Substitutions in an antibody Fv against an IS3/IS911 family transposase

The target was a transposase IS3/IS911 family protein: MTSKTTNKFSPEVRARAVRLVLDHEGEHVSRWAAVSSIAAKIGCTAQTLHEWVKKAERDSGVRASVPTDVATKLKALERENRELRQANEILRKASAYFAQAELDRRFKP

The starting antibody Fv was: VH: QVQLVQSGAEVKKPGSSVKVSCKASGGTFSRQNISWVRQAPGQGLEYLGEVVHSYSTANYNKKFKGRVTITADKSTSTAYMELSSLRSEDTAVYYCARTLDNDDDDPMPIFYWGQGTMVTVSS VL: DVVMTQSPLSLPVTLGQPASISCRSSQSLDDDDDDLYINWFQQRPGQSPRRLIYKVSKRDSGVPDRFSGSGSGTDFTLKISRVEAEDVGVYYCMQALQMPATFGQGTKLEIK

Predicted starting complex, target first:
């Protein structure tokens, strides 16, 4: 199966949506607020527009003023930090699930 | 550690409204999207909409044409879904679901679902 | 709305054997370089759904590595390399590109 067909949101539409988020995020209490407002207007999910913004920032690279070797090391550290947070969240959620299940079983009203 | 606890089952008459609550317990509730999904008996899943509870901005499935109102109350860490003008085909289990995609550092978002709330619409 | 069509709708599998579930979208979900828009959920009997896969192929926290996802464009697949008794339930794909997000009809996996 070929994947030539593009989705409903052309590259130009996606770029404009990202631009709107980046240009207007200072007018909102957070990036998520800007993303949610603009996604509702465009007809995509908030998560999708959030991913487009992250991709655009990733593709433009780290800020141009950061030396390449520092940027490379920063990226490696960010990946490692992300992986460690992921492992921690798995442990936290598993622990919370079991603790809540045991409390609910023992203390049902 | 975080759980979503929904309000109890409801039996409603056609034409009335139902409001289902979804409260986060055991964790931090800030900056999260709450999505609402329903499942009619023996059927698949249907998306109703989402809210960023910190800002009360909601994004709806247009199929419900203003019958659905999704809100959030930051002070109680509770999201609400209200469905009006109920019909028998609205009989379903209603789920809230939380995503952690708001954590910009987490490339692997965690999706939690509430236990579900059965809403039965019958005369 | 984007219609998601799953195949098969019923999937009896012998314990320990592989399983494969197909999901086709009515519109292309493809873009230039990212696989972003497909999630897979598992709903065990009597339980709430649980996300297994996001961004087409990434496993969610705590999901066994016997689950894998793939696909692009309009065609997406969830695979279970060796089915275990705990895998019984209904599996749903979901597109998250366009509002409203939409689900496939579900695939009921059963042990023969």
């Amino acid at each position: 199966m070929t994947s030539k067909t593009t989705n409903k949101f052309s590259p130009e539409v996606r770029a404009r949506a990202v631009r709107l988020v980046l240009d207007h995020e200072g007018e909102h209490v957070s990036r998520w607020a800007a993303v949610s407002s603009i996604a509702a207007k465009i007809g995509c999910t908030a998560q999708t527009l959030h991913e487009w913004v992250k991709k655009a920032e990733r593709d433009s690279g780290v800020r141009a003023s950061v030396p390449t070797d520092v940027a490379t090391k920063l990226k490696a550290l960010e990946r490692e930090n992300r992986e460690l947070r992921q492992a921690n969240e798995i442990l936290r959620k598993a622990s919370a699930y079991f603790a809540q299940a045991e409390l609910d079983r023992r203390f049902k009203p | 550690q975080v759980q979503l606890v929904q309000s109890g089952a409801e039996v409603k008459k056609p034409g009335s409204s139902v409001k289902v609550s979804c409260k986060a317990s055991g964790g931090t509730f800030s900056r999260q999207n709450i999505s609402w999904v329903r499942q009619a008996p023996g059927q698949g899943l249907e998306y109703l909409g989402e809210v960023v509870h910190s800002y009360s901005t909601a994004n709806y499935n247009k199929k419900f044409k203003g019958r659905v109102t999704i809100t959030a109350d930051k002070s109680t860490s509770t999201a609400y879904m209200e469905l009006s003008s109920l019909r028998s085909e609205d009989t379903a289990v209603y789920y809230c679901a939380r995503t952690l995609d708001n954590d910009d550092d987490d490339p692997m978002p965690i999706f939690y679902w509430g236990q579900g709330t059965m809403v039965t619409v019958s005369s | 709305d984007v219609v998601m069509t799953q195949s098969p709708l019923s999937l009896p599998v012998t314990l320990g054997q592989p399983a494969s579930i197909s999901c086709r979208s009515s519109q292309s979900l493809d873009d230039d370089d990212d696989d972003l828009y497909i999630n897979w959920f598992q709903q065990r009997p009597g339980q709430s759904p649980r996300r297994l896969i996001y961004k087409v192929s990434k496993r969610d926290s705590g999901v066994p590595d016997r689950f894998s996802g793939s696909g692009s464009g309009t065609d997406f697949t969830l695979k279970i390399s060796r089915v275990e008794a705990e895998d019984v339930g209904v599996y749903y794909c979901m597109q998250a590109l366009q509002m409203p997000a939409t689900f496939g009809q579900g695939t009921k996996l059963e042990i023969k």

Numbering runs sequentially along each chain; H: and L: mark the binder's heavy and light chains, and target residues have no prefix. Every statement about binding comes from predicted structures, and nothing was measured.

The site combined loops and helices. The light chain lay along Thr5 to Phe9, made backbone hydrogen bonds with Gly43 and Thr45, and reached Arg14, Glu51, Trp52 and Lys55. The heavy chain mainly covered Val29 to Ala40. Each trial was compared with the baseline, the best design up to then.

The first trial, L:A96N/L:M99L, was predicted to improve binding. Both CDR-L3 positions kept their backbone hydrogen bonds, and the branched leucine rested against Gly43, Cys44 and Thr45, where methionine had covered only Cys44. A closer fit may have contributed, though neither substitution was tested alone. The pair entered the baseline.

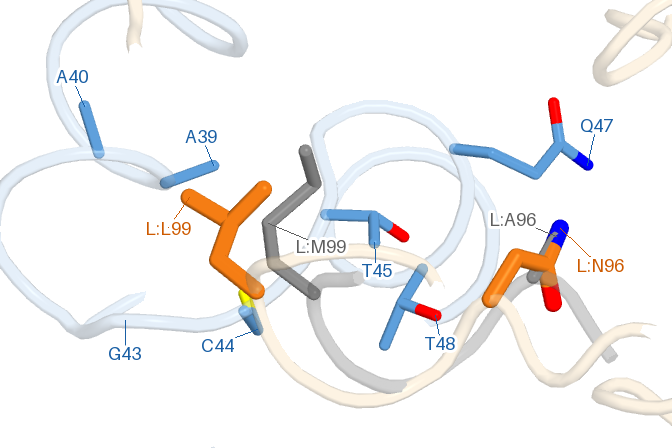
L:A96N/L:M99L beside Gly43, Cys44, Thr45 and Thr48, with old side chains gray, new ones orange and target residues blue. The close-ups each come from a single predicted structure, whose polar contacts are dashed; a bond that most other predictions lack is treated as absent in the text.

Next, H:P109R/L:L97V was predicted to impair binding and was dropped. H:Pro109 had only grazed Gln47, but L:Leu97 had nestled against Asn7 and Phe9 while pairing its backbone with Thr45. Valine may be too short there, although the variant could not be placed reliably on the target.

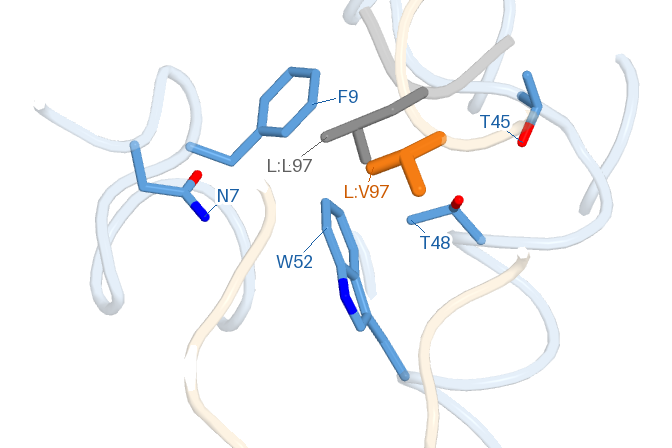
L:L97V near Asn7, Phe9 and Thr45.

The third trial, H:P107Y/H:P109H/L:D31Q/L:L99T, was expected to hurt. Histidine gained hydrogen bonds to Gln47 and Glu51, and glutamine to the backbone of Lys8 and Phe9, while tyrosine found no lasting partner. However, threonine gave up leucine's contact with Cys44 and Thr45, and L:Asp30 lost its backbone bonds to Asn7. Those losses may have outweighed the gains.

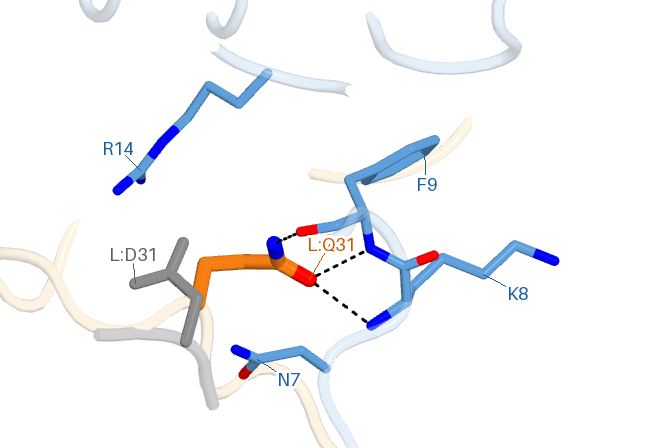
L:D31Q near Asn7, Lys8, Phe9 and Arg14, with the old binder overlaid on the new pose.

With H:N33S/H:P107N/L:D31Y/L:Y37H, the design was expected to be a weaker binder. Serine lost H:Asn33's hydrogen bond to Ser36, and histidine bonded to Thr48 where L:Tyr37 had reached Trp52, so shorter side chains may have been a cost. L:Tyr31 simply leaned on Arg14 as aspartate had, and H:Asn107 held no steady contact.

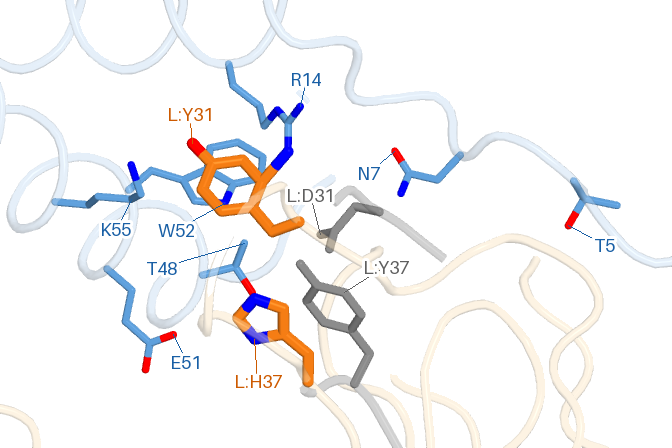
L:D31Y/L:Y37H with Arg14, Thr48 and Trp52.

On its own, H:P109Y was predicted to be tolerated, with no clear change. The CDR-H3 tyrosine settled against Gln47, which proline had only brushed, while L:Asp31 slipped off Arg14. This looked like an even trade, and the baseline kept proline.

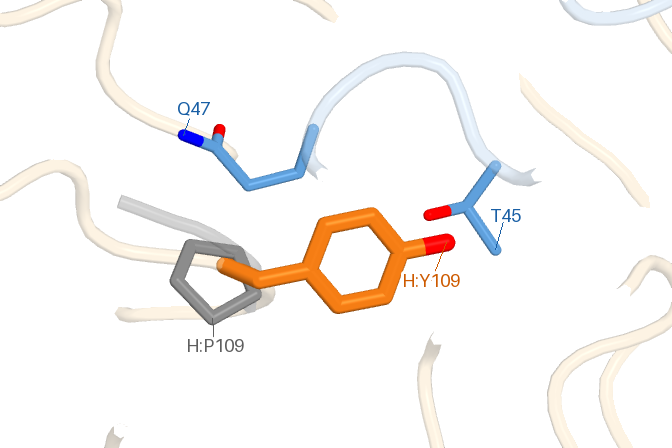
H:P109Y beside Thr45 and Gln47.

The sixth trial, H:E50L/H:D101M/H:P107D/L:N96R, was predicted to be severely damaging. The three heavy-chain residues had made only marginal contacts, whereas L:Asn96 had bonded through its backbone to Thr45 and Thr48. Arginine might crowd that close approach, but no dependable model of the complex emerged to show it.

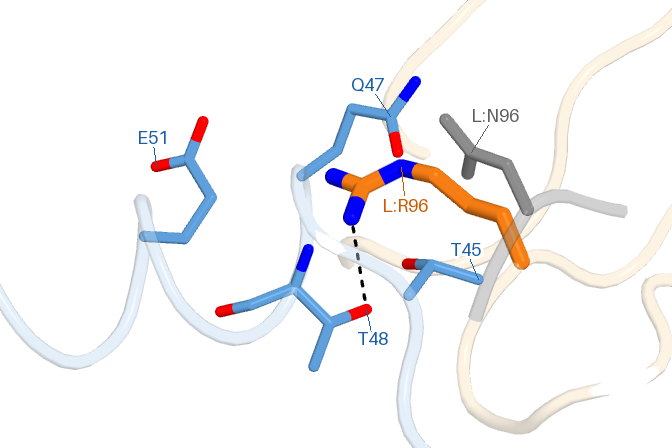
L:N96R among Thr45, Gln47, Thr48 and Glu51.

H:D101V/L:L29H/L:K55R was also expected to hurt. The first two positions had just skimmed Trp32 and Asn7, respectively, while L:Lys55 had formed a salt bridge with Glu51. Arginine preserves that charge, and the variant's placement was uncertain, so the contacts left the result unexplained.

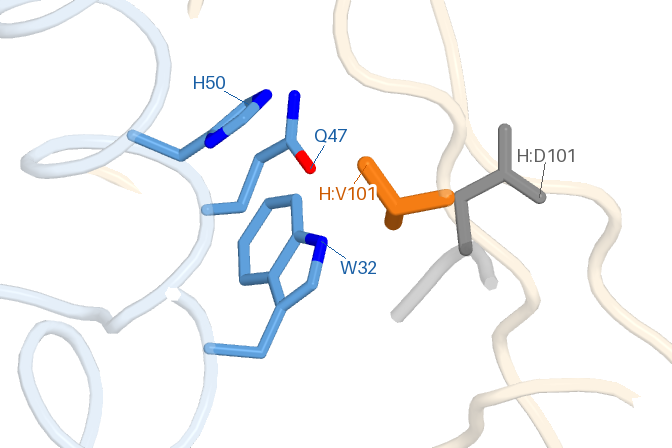
H:D101V near Trp32, Gln47 and His50, with the variant overlaid on the earlier pose.

In the eighth trial, H:M108S/L:D32W/L:Y37V/L:N96T was predicted to impair binding. Tryptophan spread across Arg14, Trp52 and Lys55, but replaced a salt bridge to Arg14. Valine lost tyrosine's hydrogen bond to Trp52 and most of its contact with Thr48. Threonine added a bond to Gln47, which serine no longer reached. The new contacts apparently could not repay the lost polar ones.

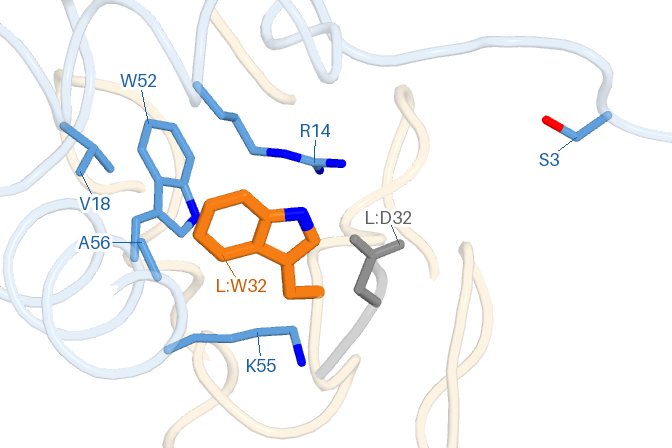
L:D32W beside Arg14, Trp52 and Lys55.

H:Q32S/H:Y55N/H:D101Y/L:D33Y was predicted to be advantageous and became the baseline. In CDR-L1, L:Asp33 had formed a salt bridge with Lys55; tyrosine instead lay against Arg14, Trp52 and Lys55, and L:Asp31 gained a salt bridge to Arg14. A ring plausibly suits this surface of tryptophan and long aliphatic stems. The new heavy-chain residues touched the target only lightly, and H:Tyr55's packing was lost, but individual effects could not be separated.

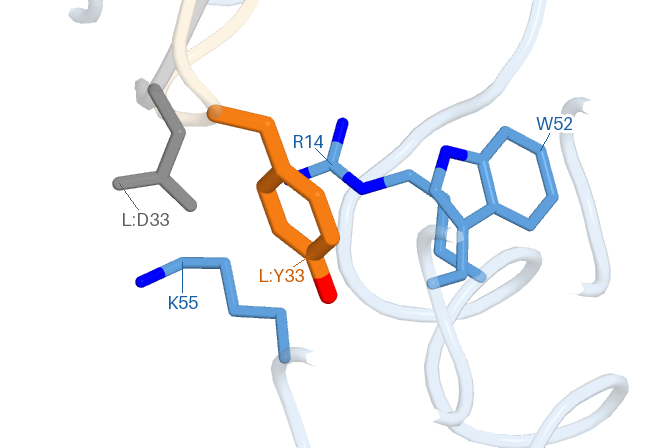
L:D33Y with Arg14, Trp52 and Lys55, the old binder overlaid on the new pose.

The tenth trial, H:R31N/L:D32G/L:Q98M, was expected to give a weaker binder. Asparagine made fuller contact with Trp32, and methionine met Asn7 and Phe9 where glutamine had met Lys8. Glycine removed the salt bridge to Arg14. Both variants lacking L:Asp32 had thus fallen behind, suggesting that its charge mattered.

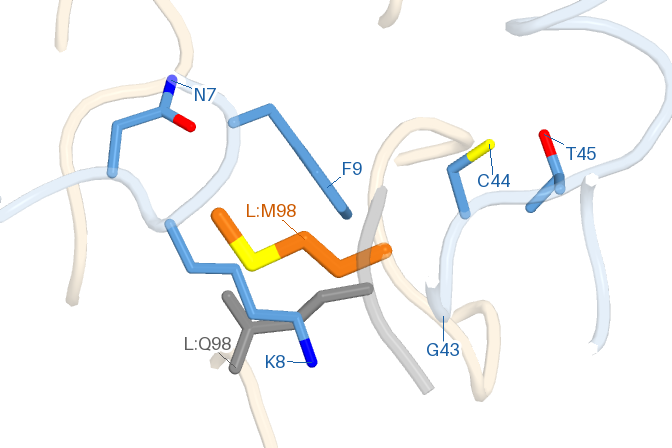
L:Q98M near Asn7, Lys8 and Phe9.

The single substitution L:Y33V was predicted to be damaging. Valine kept contact with Lys55 but no longer covered Arg14 or Trp52, and the binder shifted. This isolated the tyrosine's value over valine: hydrophobicity alone seemed insufficient without the ring's reach.

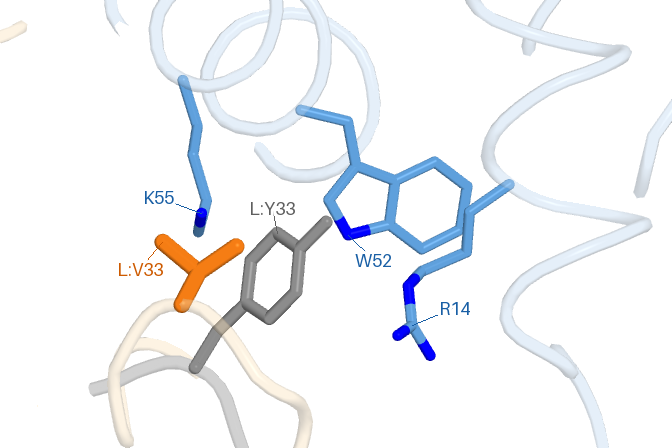
L:Y33V beside Arg14, Trp52 and Lys55.

H:P109Y returned in the twelfth trial, and this time it was expected to help. Proline had lacked a steady partner; tyrosine lay against Gln47, His50 and Glu51, hydrogen-bonding to the latter two. As the binder shifted, H:Asp103 gained a salt bridge to Arg31 and bonds to His50 and Lys54. The substitutions adopted since the fifth trial had presumably let the ring sit differently, and it was carried forward.

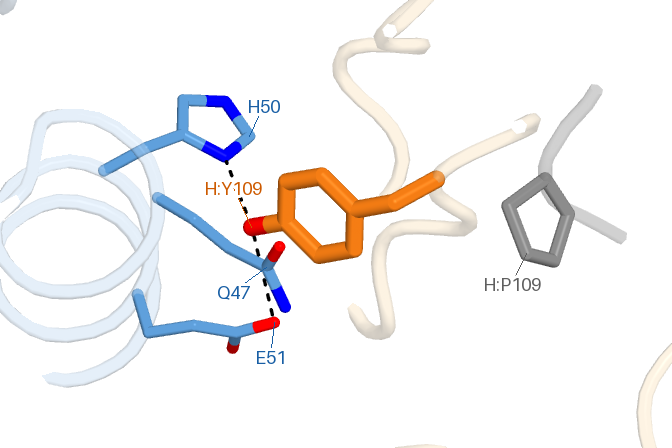
H:P109Y with Gln47, His50 and Glu51, the old binder overlaid on the new pose.

Adding H:N59Y/L:D35N/L:L99F gave what was expected to be a stronger binder, and the new baseline. In CDR-H2, tyrosine extended asparagine's contact with Ala40 along the helix to Ser36 and Ser37, bonding to the backbone of Ser37. Such small residues may leave room for a ring. Phenylalanine kept the backbone bond to Gly43 and covered Cys44 and Thr45, while L:Asn35, like the aspartate before it, had no consistent partner. Credit could not be divided among them.

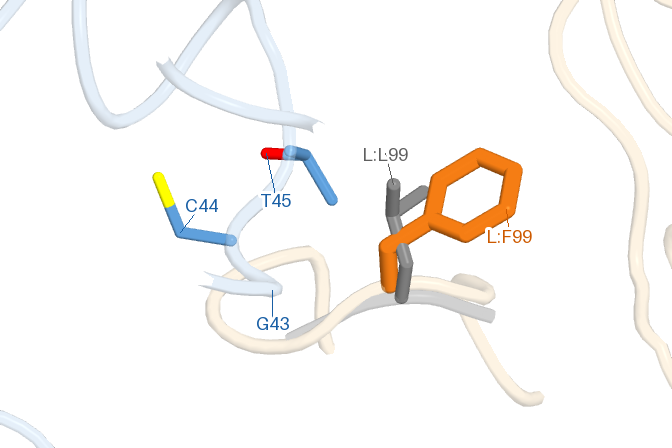
L:L99F with Gly43, Cys44 and Thr45, the old binder overlaid on the new pose.

H:V52I/H:N55S/H:Y109R/L:S28G was predicted to impair binding. Isoleucine added contact with Ser36, but serine loosened from Val29 and glycine lost a hydrogen bond to Thr6. Arginine held none of tyrosine's contacts with Trp32, Gln47, His50 and Glu51, and H:Asp103 lost bonds too. Disengagement of this part of CDR-H3 was a likely cost.

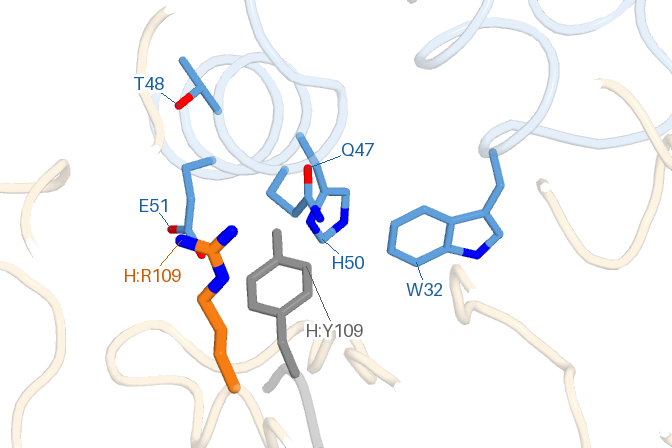
H:Y109R near Trp32, Gln47, His50 and Glu51.

The fifteenth trial, H:N33S/H:N55D/L:Y33R/L:F99R, was expected to hurt badly. Serine gained a bond to Trp32, and L:Arg99 made extensive contact around Cys44, but aspartate only skimmed Val29. L:Arg33 traded Arg14 and Trp52 for a salt bridge with Asp59, while H:Tyr59 and H:Tyr109 both lost packing. New polar bonds seemed a poor exchange for aromatic contacts.

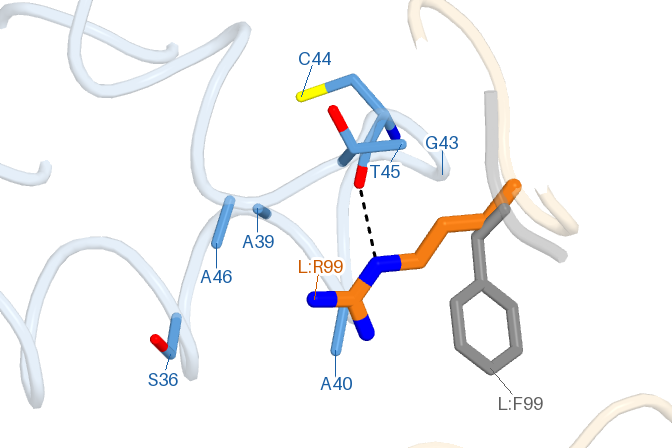
L:F99R among Ala40, Gly43, Cys44 and Thr45.

L:D30E/L:L97Q was predicted to impair binding greatly. L:Asp30 had paired its backbone with Thr6 and Asn7, and L:Leu97 had rested against Asn7 and Phe9. A longer acid or a polar replacement for leucine might disturb that loop, but the modelled complex was too uncertain to tell.

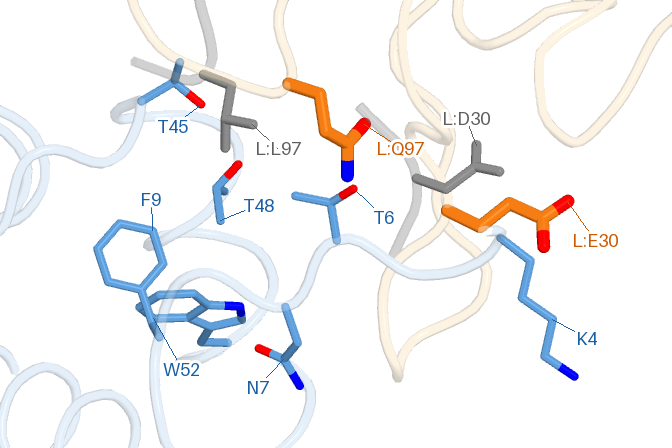
L:D30E/L:L97Q near Thr6, Asn7, Phe9 and Thr45.

The best design came from the thirteenth trial and was expected to be a far stronger binder than the start: VH: QVQLVQSGAEVKKPGSSVKVSCKASGGTFSRSNISWVRQAPGQGLEYLGEVVHSNSTAYYNKKFKGRVTITADKSTSTAYMELSSLRSEDTAVYYCARTLYNDDDDPMYIFYWGQGTMVTVSS VL: DVVMTQSPLSLPVTLGQPASISCRSSQSLDDDYDNLYINWFQQRPGQSPRRLIYKVSKRDSGVPDRFSGSGSGTDFTLKISRVEAEDVGVYYCMQNLQFPATFGQGTKLEIK

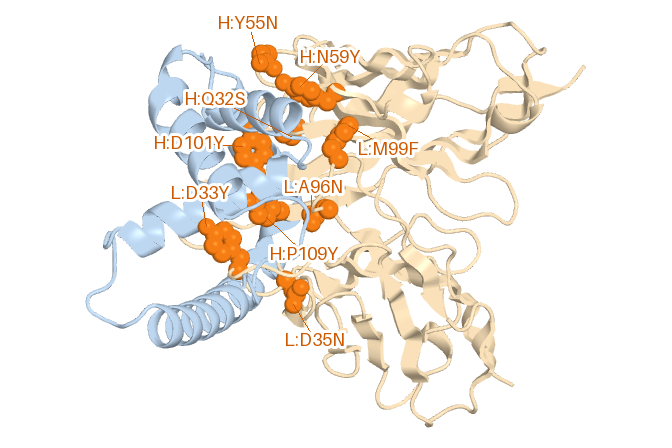
The final complex, with the target pale blue, the binder pale orange and side chains that differ from the start as orange spheres.

For this target, the predictions favored tyrosines against the helices: L:Tyr33 across Arg14, Trp52 and Lys55, H:Tyr109 against Gln47, His50 and Glu51, and H:Tyr59 along Ser36 to Ala40. Single substitutions supported the first two, although H:Tyr109 was expected to help only on the later baseline. The favored design also placed L:Asp31 and L:Asp32 at Arg14, CDR-H3 aspartates at Arg31, Lys54, Arg63 and Arg79, L:Lys55 at Glu51, and L:Tyr37 at Trp52. It held the target's loops through the backbones of L:Asp30 and CDR-L3, with compact L:Asn96 and hydrophobic L:Leu97 and L:Phe99.

Mostly on the evidence of combined substitutions, the predictions argued against shrinking L:Tyr33 or L:Tyr37, removing the charge of L:Asp32, replacing L:Leu97, or putting arginine in place of L:Tyr33, L:Asn96, L:Phe99 or H:Tyr109.